Scientist: The target is a DUF1488 domain-containing protein from Burkholderiaceae, and the sequence may cover just one domain of it. The design is a 63-residue helical minibinder.

The target sequence is: MPLPSIYLTAPMASTDSEIWFSAFGFGWGYAAYALTPDTLREHLGAADTSHRQLLLAFELNRQRILRAVALCPLPLDGERVTLLPSDL

The starting binder is: SKEEILKIYDKIEKEMERKVAEYEEEIKEEEDEEEQEELFEEMDEMIAETKKELRELKELLEQ

In silico complex, binder last:
Amino acid sequence: MPLPSIYLTAPMASTDSEIWFSAFGFGWGYAAYALTPDTLREHLGAADTSHRQLLLAFELNRQRILRAVALCPLPLDGERVTLLPSDL
Amino acid sequence: SKEEILKIYDKIEKEMERKVAEYEEEIKEEEDEEEQEELFEEMDEMIAETKKELRELKELLEQ
């Protein structure tokens, strides 16, 4: 059985230097996510916490992040969920 | 009919995908970080509302 098609939106650096993105898929659902600067730096290879480096680390790890999202249960309340290092 | 509900379901999903692409472009073009954040939240609200509508349609199919 094929895996559901899940899309990650383009990431955005928030004013608090989190990377915001959302995921959705036809028949799958929708969830809003964030990655903290510490997670991006310590686990995903960002060189520092500048928005440029955080966004670059997101893009370099897009498939890993997608897999993590696909394996997590969908949150039902629509609140933005912070992905933890244990989720990756 | 169930066939009509399924057609509406598919149409709404495709329209949501199109609106997401439009929001992504608008966010990309916005230079003000606070305005970018507001647009992103607006996009998330649209997605969340669309998902609620799709859930309601799915419940109708199960009656």

What is the site like?

Colleague: It is mostly strands and loops, with aromatic side chains such as the target's Trp20, Phe24, Phe26 and Tyr30 among polar ones such as Thr15, Ser22 and Arg80. All the structures and binding outcomes here are a model's in silico predictions, not measurements.

Scientist: We'll call the best design so far the baseline and compare each mutant with it. What does the binder swap Glu41 to Arg do, in helix 2?

Colleague: It performs about the same in silico, so the baseline stays. Both side chains rest against the target's Trp20. Since reversing the charge makes little difference, that contact probably relies on the hydrocarbon stretch they share.

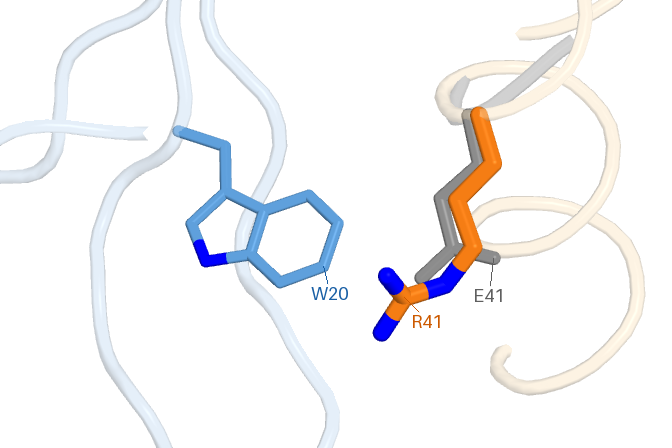
Glu41 to Arg beside the target's Trp20, with the old side chain gray, the new one orange and target residues blue. The close-ups each come from a single predicted structure, whose polar contacts are dashed; the text counts only contacts that most of the models share.

Scientist: And Asp44 to Tyr, a turn further along?

Colleague: That mutant is far less likely to bind, by the model, and is dropped. Asp44 hydrogen-bonds to the target's Ser22 and Tyr30 and forms a salt bridge with its Arg80. With tyrosine, the binder can't be placed reliably. A large neutral ring is presumably a poor substitute for a compact carboxylate among those partners.

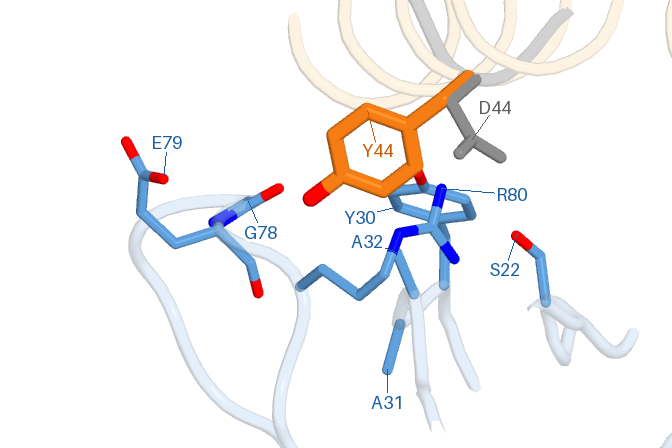
Asp44 to Tyr, laid onto the earlier design's pose, near the target's Ser22, Tyr30 and Arg80.

Scientist: What about Glu24 to Tyr, in helix 1?

Colleague: It underperforms badly in silico, so Glu24 stays. The glutamate lies against the target's Thr9 and Ala10 and hydrogen-bonds to the Ala10 backbone. The mutant has no dependable pose, but I suspect a rigid ring can't reproduce that bond to the loop.

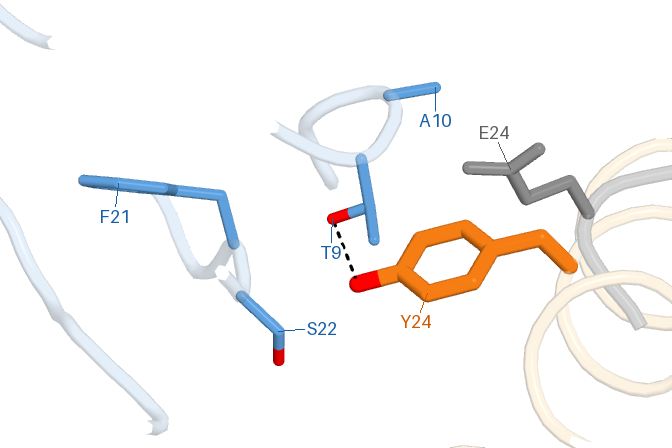
Glu24 to Tyr, with the target's Thr9, Ala10, Phe21 and Ser22.

Scientist: How does Lys58 to Arg fare, near the end of helix 2?

Colleague: It outperforms the baseline in silico and takes its place. Lys58 has no consistent contact with the target, while arginine just grazes the target's Gly27. Elsewhere, the binder's Tyr9 now meets the target's Phe26. The swap keeps the positive charge, and the gain may come from a better fit around that loop, since arginine's own contact seems too faint to explain it.

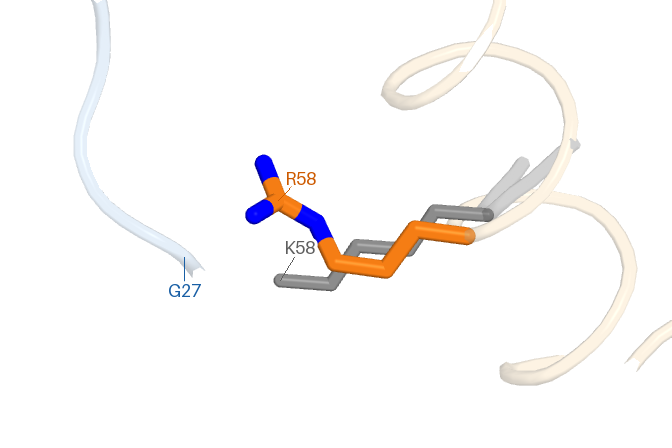
Lys58 to Arg near the target's Gly27, with the old binder laid onto the new pose.

Scientist: With Arg58 carried forward, what does Asp44 to Pro do?

Colleague: By the model, binding becomes much less likely, and the swap is discarded. In this baseline Asp44 bonds to the target's Ser22, leans on its Tyr30 and pairs with its Arg80. The proline mutant yields no trustworthy placement. Proline lacks the carboxylate and tends to disrupt helices, and either could contribute.

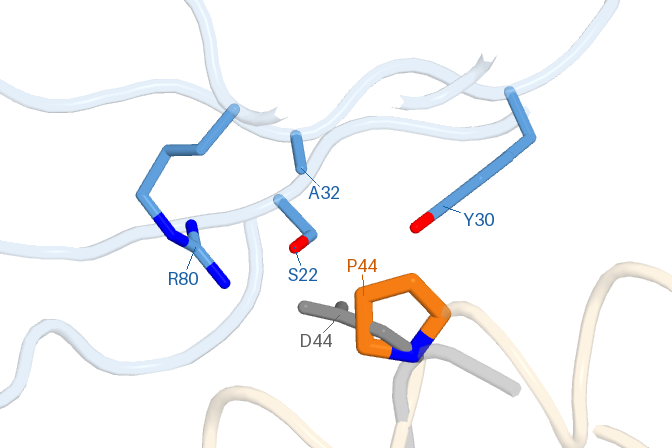
Asp44 to Pro, laid onto the earlier design's pose, with the target's Ser22, Tyr30, Ala32 and Arg80.

Scientist: And Asp44 to Val?

Colleague: It underperforms by a wide margin in silico, so aspartate remains. Again the binding arrangement is uncertain. Valine is close to aspartate in size, but its side chain can make neither hydrogen bonds nor a salt bridge. The missing carboxylate is the simplest explanation covering tyrosine, proline and valine alike.

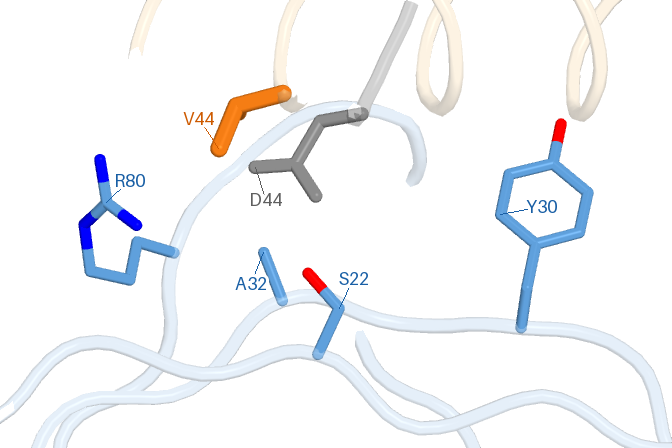
Asp44 to Val, with the target's Ser22, Tyr30, Ala32 and Arg80.

Scientist: What happens with Glu37 to His, earlier in helix 2?

Colleague: The model makes it far less likely to bind, and Glu37 is kept. The glutamate touches the target's Ser14, Thr15 and Trp20, hydrogen-bonding to both the backbone and side chain of Thr15. No convincing pose emerges with histidine. Being shorter and mostly neutral, it may be unable to hold that threonine in the same way.

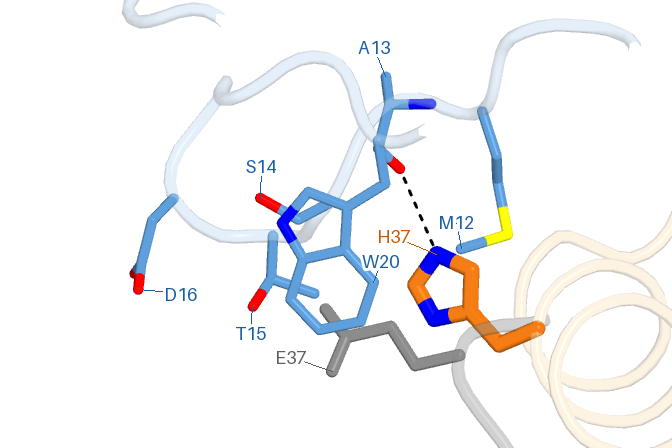
Glu37 to His, with target residues including Ser14, Thr15 and Trp20.

Scientist: Back in helix 1, how about Glu13 to Val?

Colleague: In silico it underperforms heavily and isn't adopted. Either residue contacts the target's Phe26, but in the mutant the binder's Glu24 loses its packing against the target's Thr9. Valine is less suited to helices and might shift this one, though the contacts don't fully explain so large a drop.

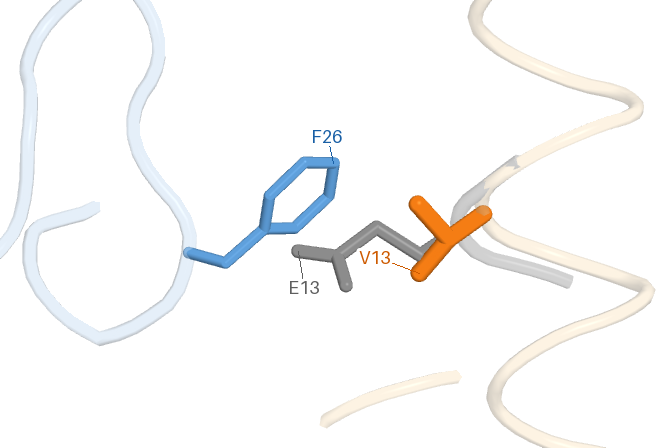
Glu13 to Val beside the target's Phe26.

Scientist: What does Ala48 to Glu do, in helix 2?

Colleague: It leaves the design much less likely to bind, by the model, so alanine stays. The alanine's methyl group sits against the target's Tyr30, whereas the mutant can't be positioned with confidence. A longer, charged side chain may be hard to accommodate against that ring.

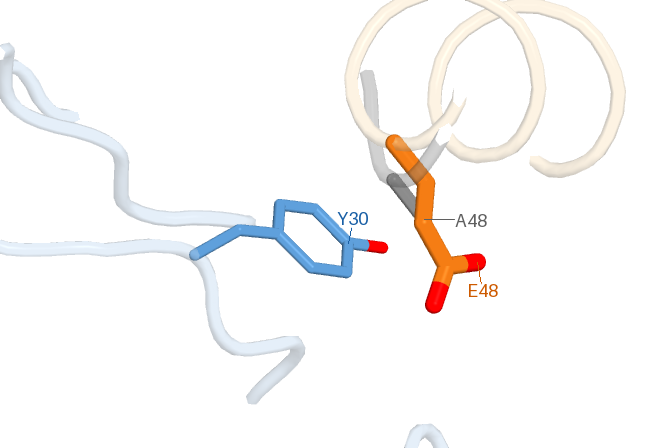
Ala48 to Glu beside the target's Tyr30.

Scientist: And Ile27 to Met, in helix 1?

Colleague: This mutant strongly underperforms in silico and is set aside. Ile27 nestles against the target's Met12, while methionine finds no lasting contact with the target. Both are hydrophobic, so isoleucine's branched, less flexible shape may be what matters.

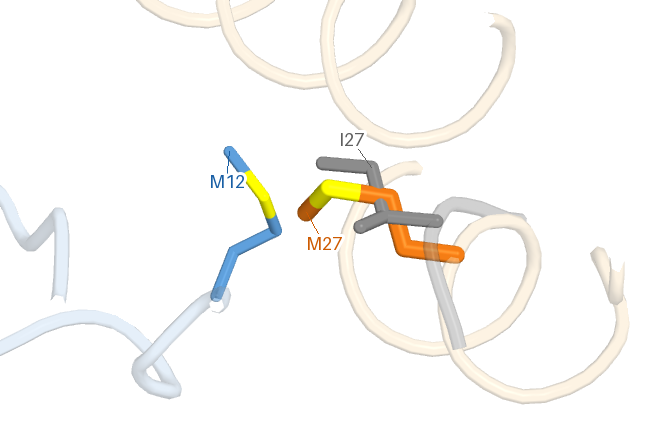
Ile27 to Met, with the target's Met12.

Scientist: How does Ile47 to Gly turn out, in helix 2?

Colleague: It is far more likely to bind, by the model, and becomes the baseline. Ile47 presses on the target's Phe24 and Tyr30, while glycine only brushes Tyr30. The binder's Glu17 now reaches the target's Phe24, and the binder's Lys51 gains a hydrogen bond to the backbone of the target's Pro75. In exchange, the binder's Glu24 loses its hydrogen bond and packing with the target's Tyr7, and the binder's Gln36 leaves the target's Met12. Glycine usually destabilizes a helix, but removing the side chain may let this binder settle differently against the aromatic rings.

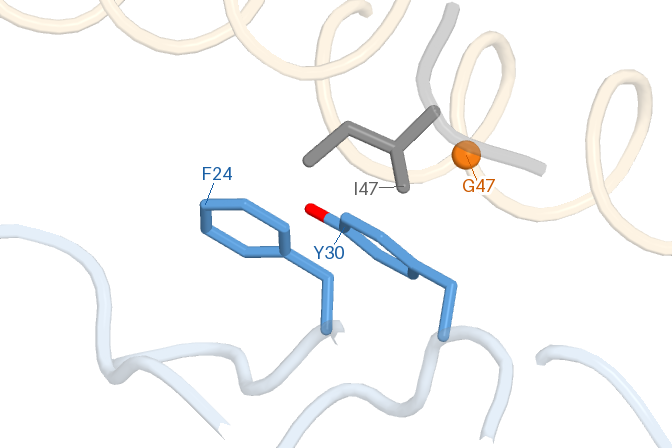
Ile47 to Gly, with the target's Phe24 and Tyr30.

Scientist: The baseline now has Gly47 and Arg58. What about Gly47 to Val?

Colleague: It underperforms sharply in silico, so glycine is retained. Glycine's light touch on the target's Tyr30 gives way to a complex with no reliable pose. Valine and isoleucine both branch close to the backbone and may crowd that ring. Size alone can't be the explanation, because the larger isoleucine does allow a pose.

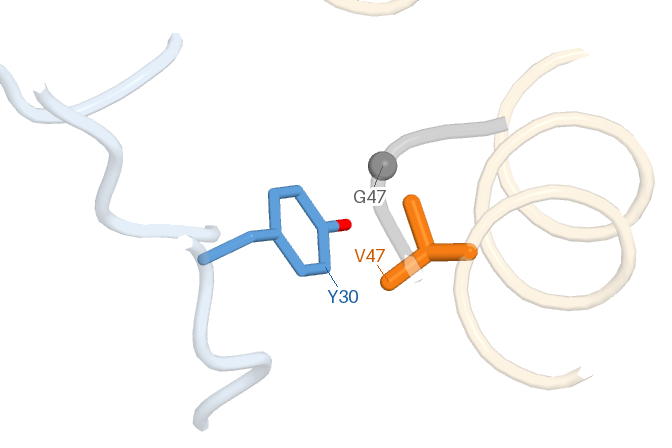
Gly47 to Val beside the target's Tyr30.

Scientist: What comes of Ile27 to Thr, in helix 1?

Colleague: By the model it is less likely to bind, and Ile27 stays. Threonine keeps the contact with the target's Met12, and the binder's Gln36 regains its own contact there. Threonine is branched like isoleucine but smaller and more polar. Taken with the methionine mutant, this suggests that both shape and hydrophobicity count.

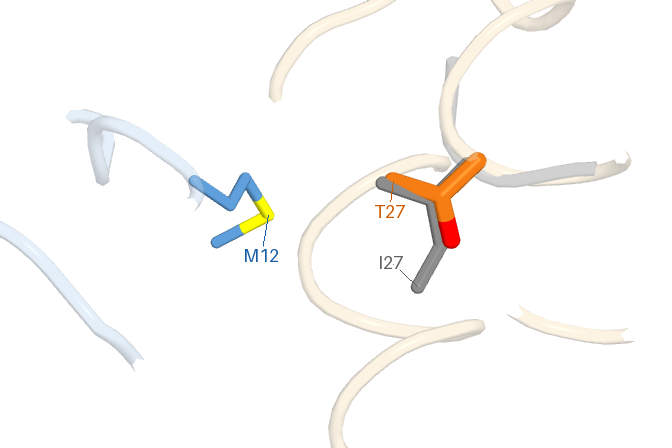
Ile27 to Thr, with the target's Met12.

Scientist: And Asp44 to Tyr on this baseline?

Colleague: It again underperforms greatly in silico and is rejected. Asp44 here bonds to the target's Ser22 and Tyr30, rests on that tyrosine and pairs with the target's Arg80, while the mutant has no credible placement. The apparent need for the carboxylate persists with Gly47 and Arg58 present.

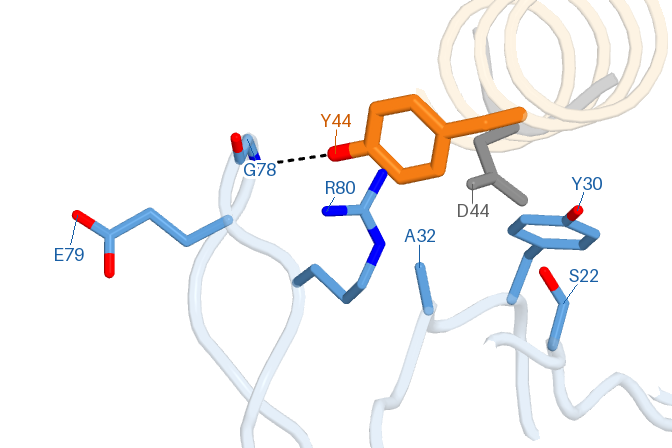
Asp44 to Tyr, with target residues including Ser22, Tyr30 and Arg80.

Scientist: What does Lys51 to Met do, in helix 2?

Colleague: It outperforms the baseline in silico and is carried forward. Lys51 hydrogen-bonds to the target's backbone at Tyr30 and Pro75. Methionine instead lies against the target's Phe24, Gly25, Phe26 and Gly29. The binder's Met16 and Leu54 also pick up the target's Phe26, while the binder's Glu17 and Glu41 lose the target's Phe24 and Trp20, respectively. A flexible nonpolar chain plausibly suits this patch of rings and glycines well enough to outweigh the lost bonds.

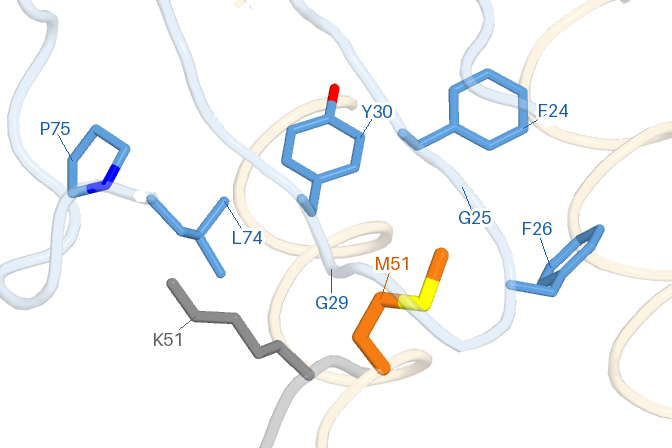
Lys51 to Met, with target residues including Phe24, Gly25, Phe26, Gly29, Tyr30 and Pro75.

Scientist: And Val20 to Ile, in helix 1?

Colleague: That mutant is about as likely to bind, by the model, so the baseline is unchanged. Both residues meet the target's Phe24, and the extra carbon seems to fit without adding anything useful.

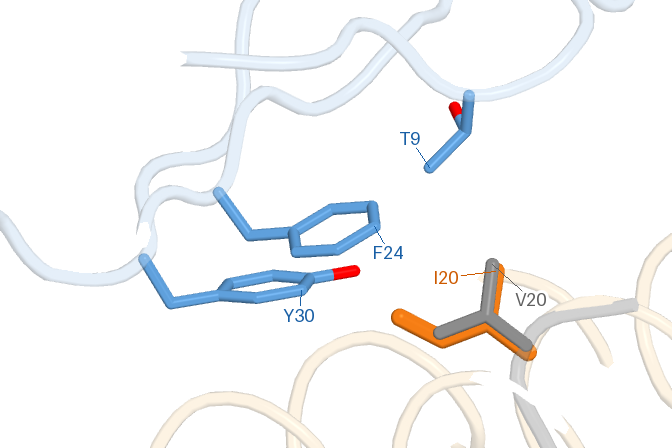
Val20 to Ile, with the target's Thr9, Phe24 and Tyr30.

Scientist: Which design comes out best overall?

Colleague: The one combining Lys58 to Arg, Ile47 to Gly and Lys51 to Met. By the model it is far more likely to bind than the starting design, and its interface is predicted with confidence.

Its sequence is: SKEEILKIYDKIEKEMERKVAEYEEEIKEEEDEEEQEELFEEMDEMGAETMKELRELRELLEQ

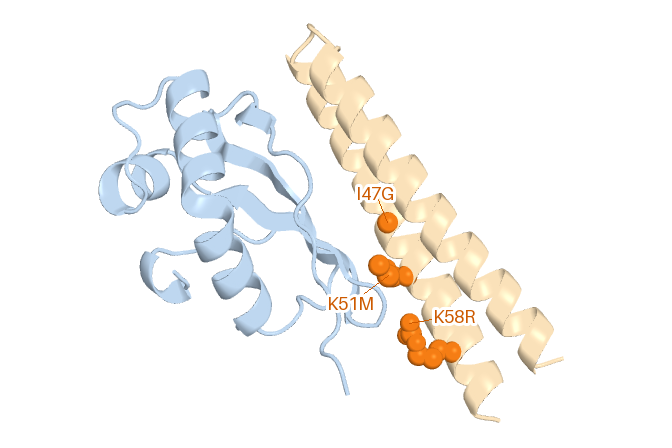
The whole final complex, with the target pale blue, the binder pale orange and the side chains that differ from the start as orange spheres.

Scientist: So what does this target want from a binder?

Colleague: The predictions favor three acidic anchors on the binder: Asp44 for the target's Ser22, Tyr30 and Arg80, Glu37 for its Thr15, and Glu24 for its Ala10 backbone. The case is strongest for Asp44, since the other two each rest on one swap.

They also favor nonpolar packing, with the binder's Ile27 on the target's Met12, and the binder's Met51, Met16, Val20 and Leu54 around the target's Phe24 and Phe26. The binder's Phe40 lies against the target's Met12, Trp20, Phe21 and Arg80, though no mutant tests it. Facing the target's Tyr30, the small binder residues Gly47 and Ala48 fare best among those tried. Arginine is preferred to lysine at binder position 58, while position 41 tolerates arginine and position 20 isoleucine.

The predictions argue against removing the anchoring carboxylates, putting a branched side chain at 47 or glutamate at 48, and trading Ile27 for a more flexible or more polar residue. They also prefer glutamate to valine at binder position 13, so a nearby aromatic ring on the target is not reason enough to make a position hydrophobic.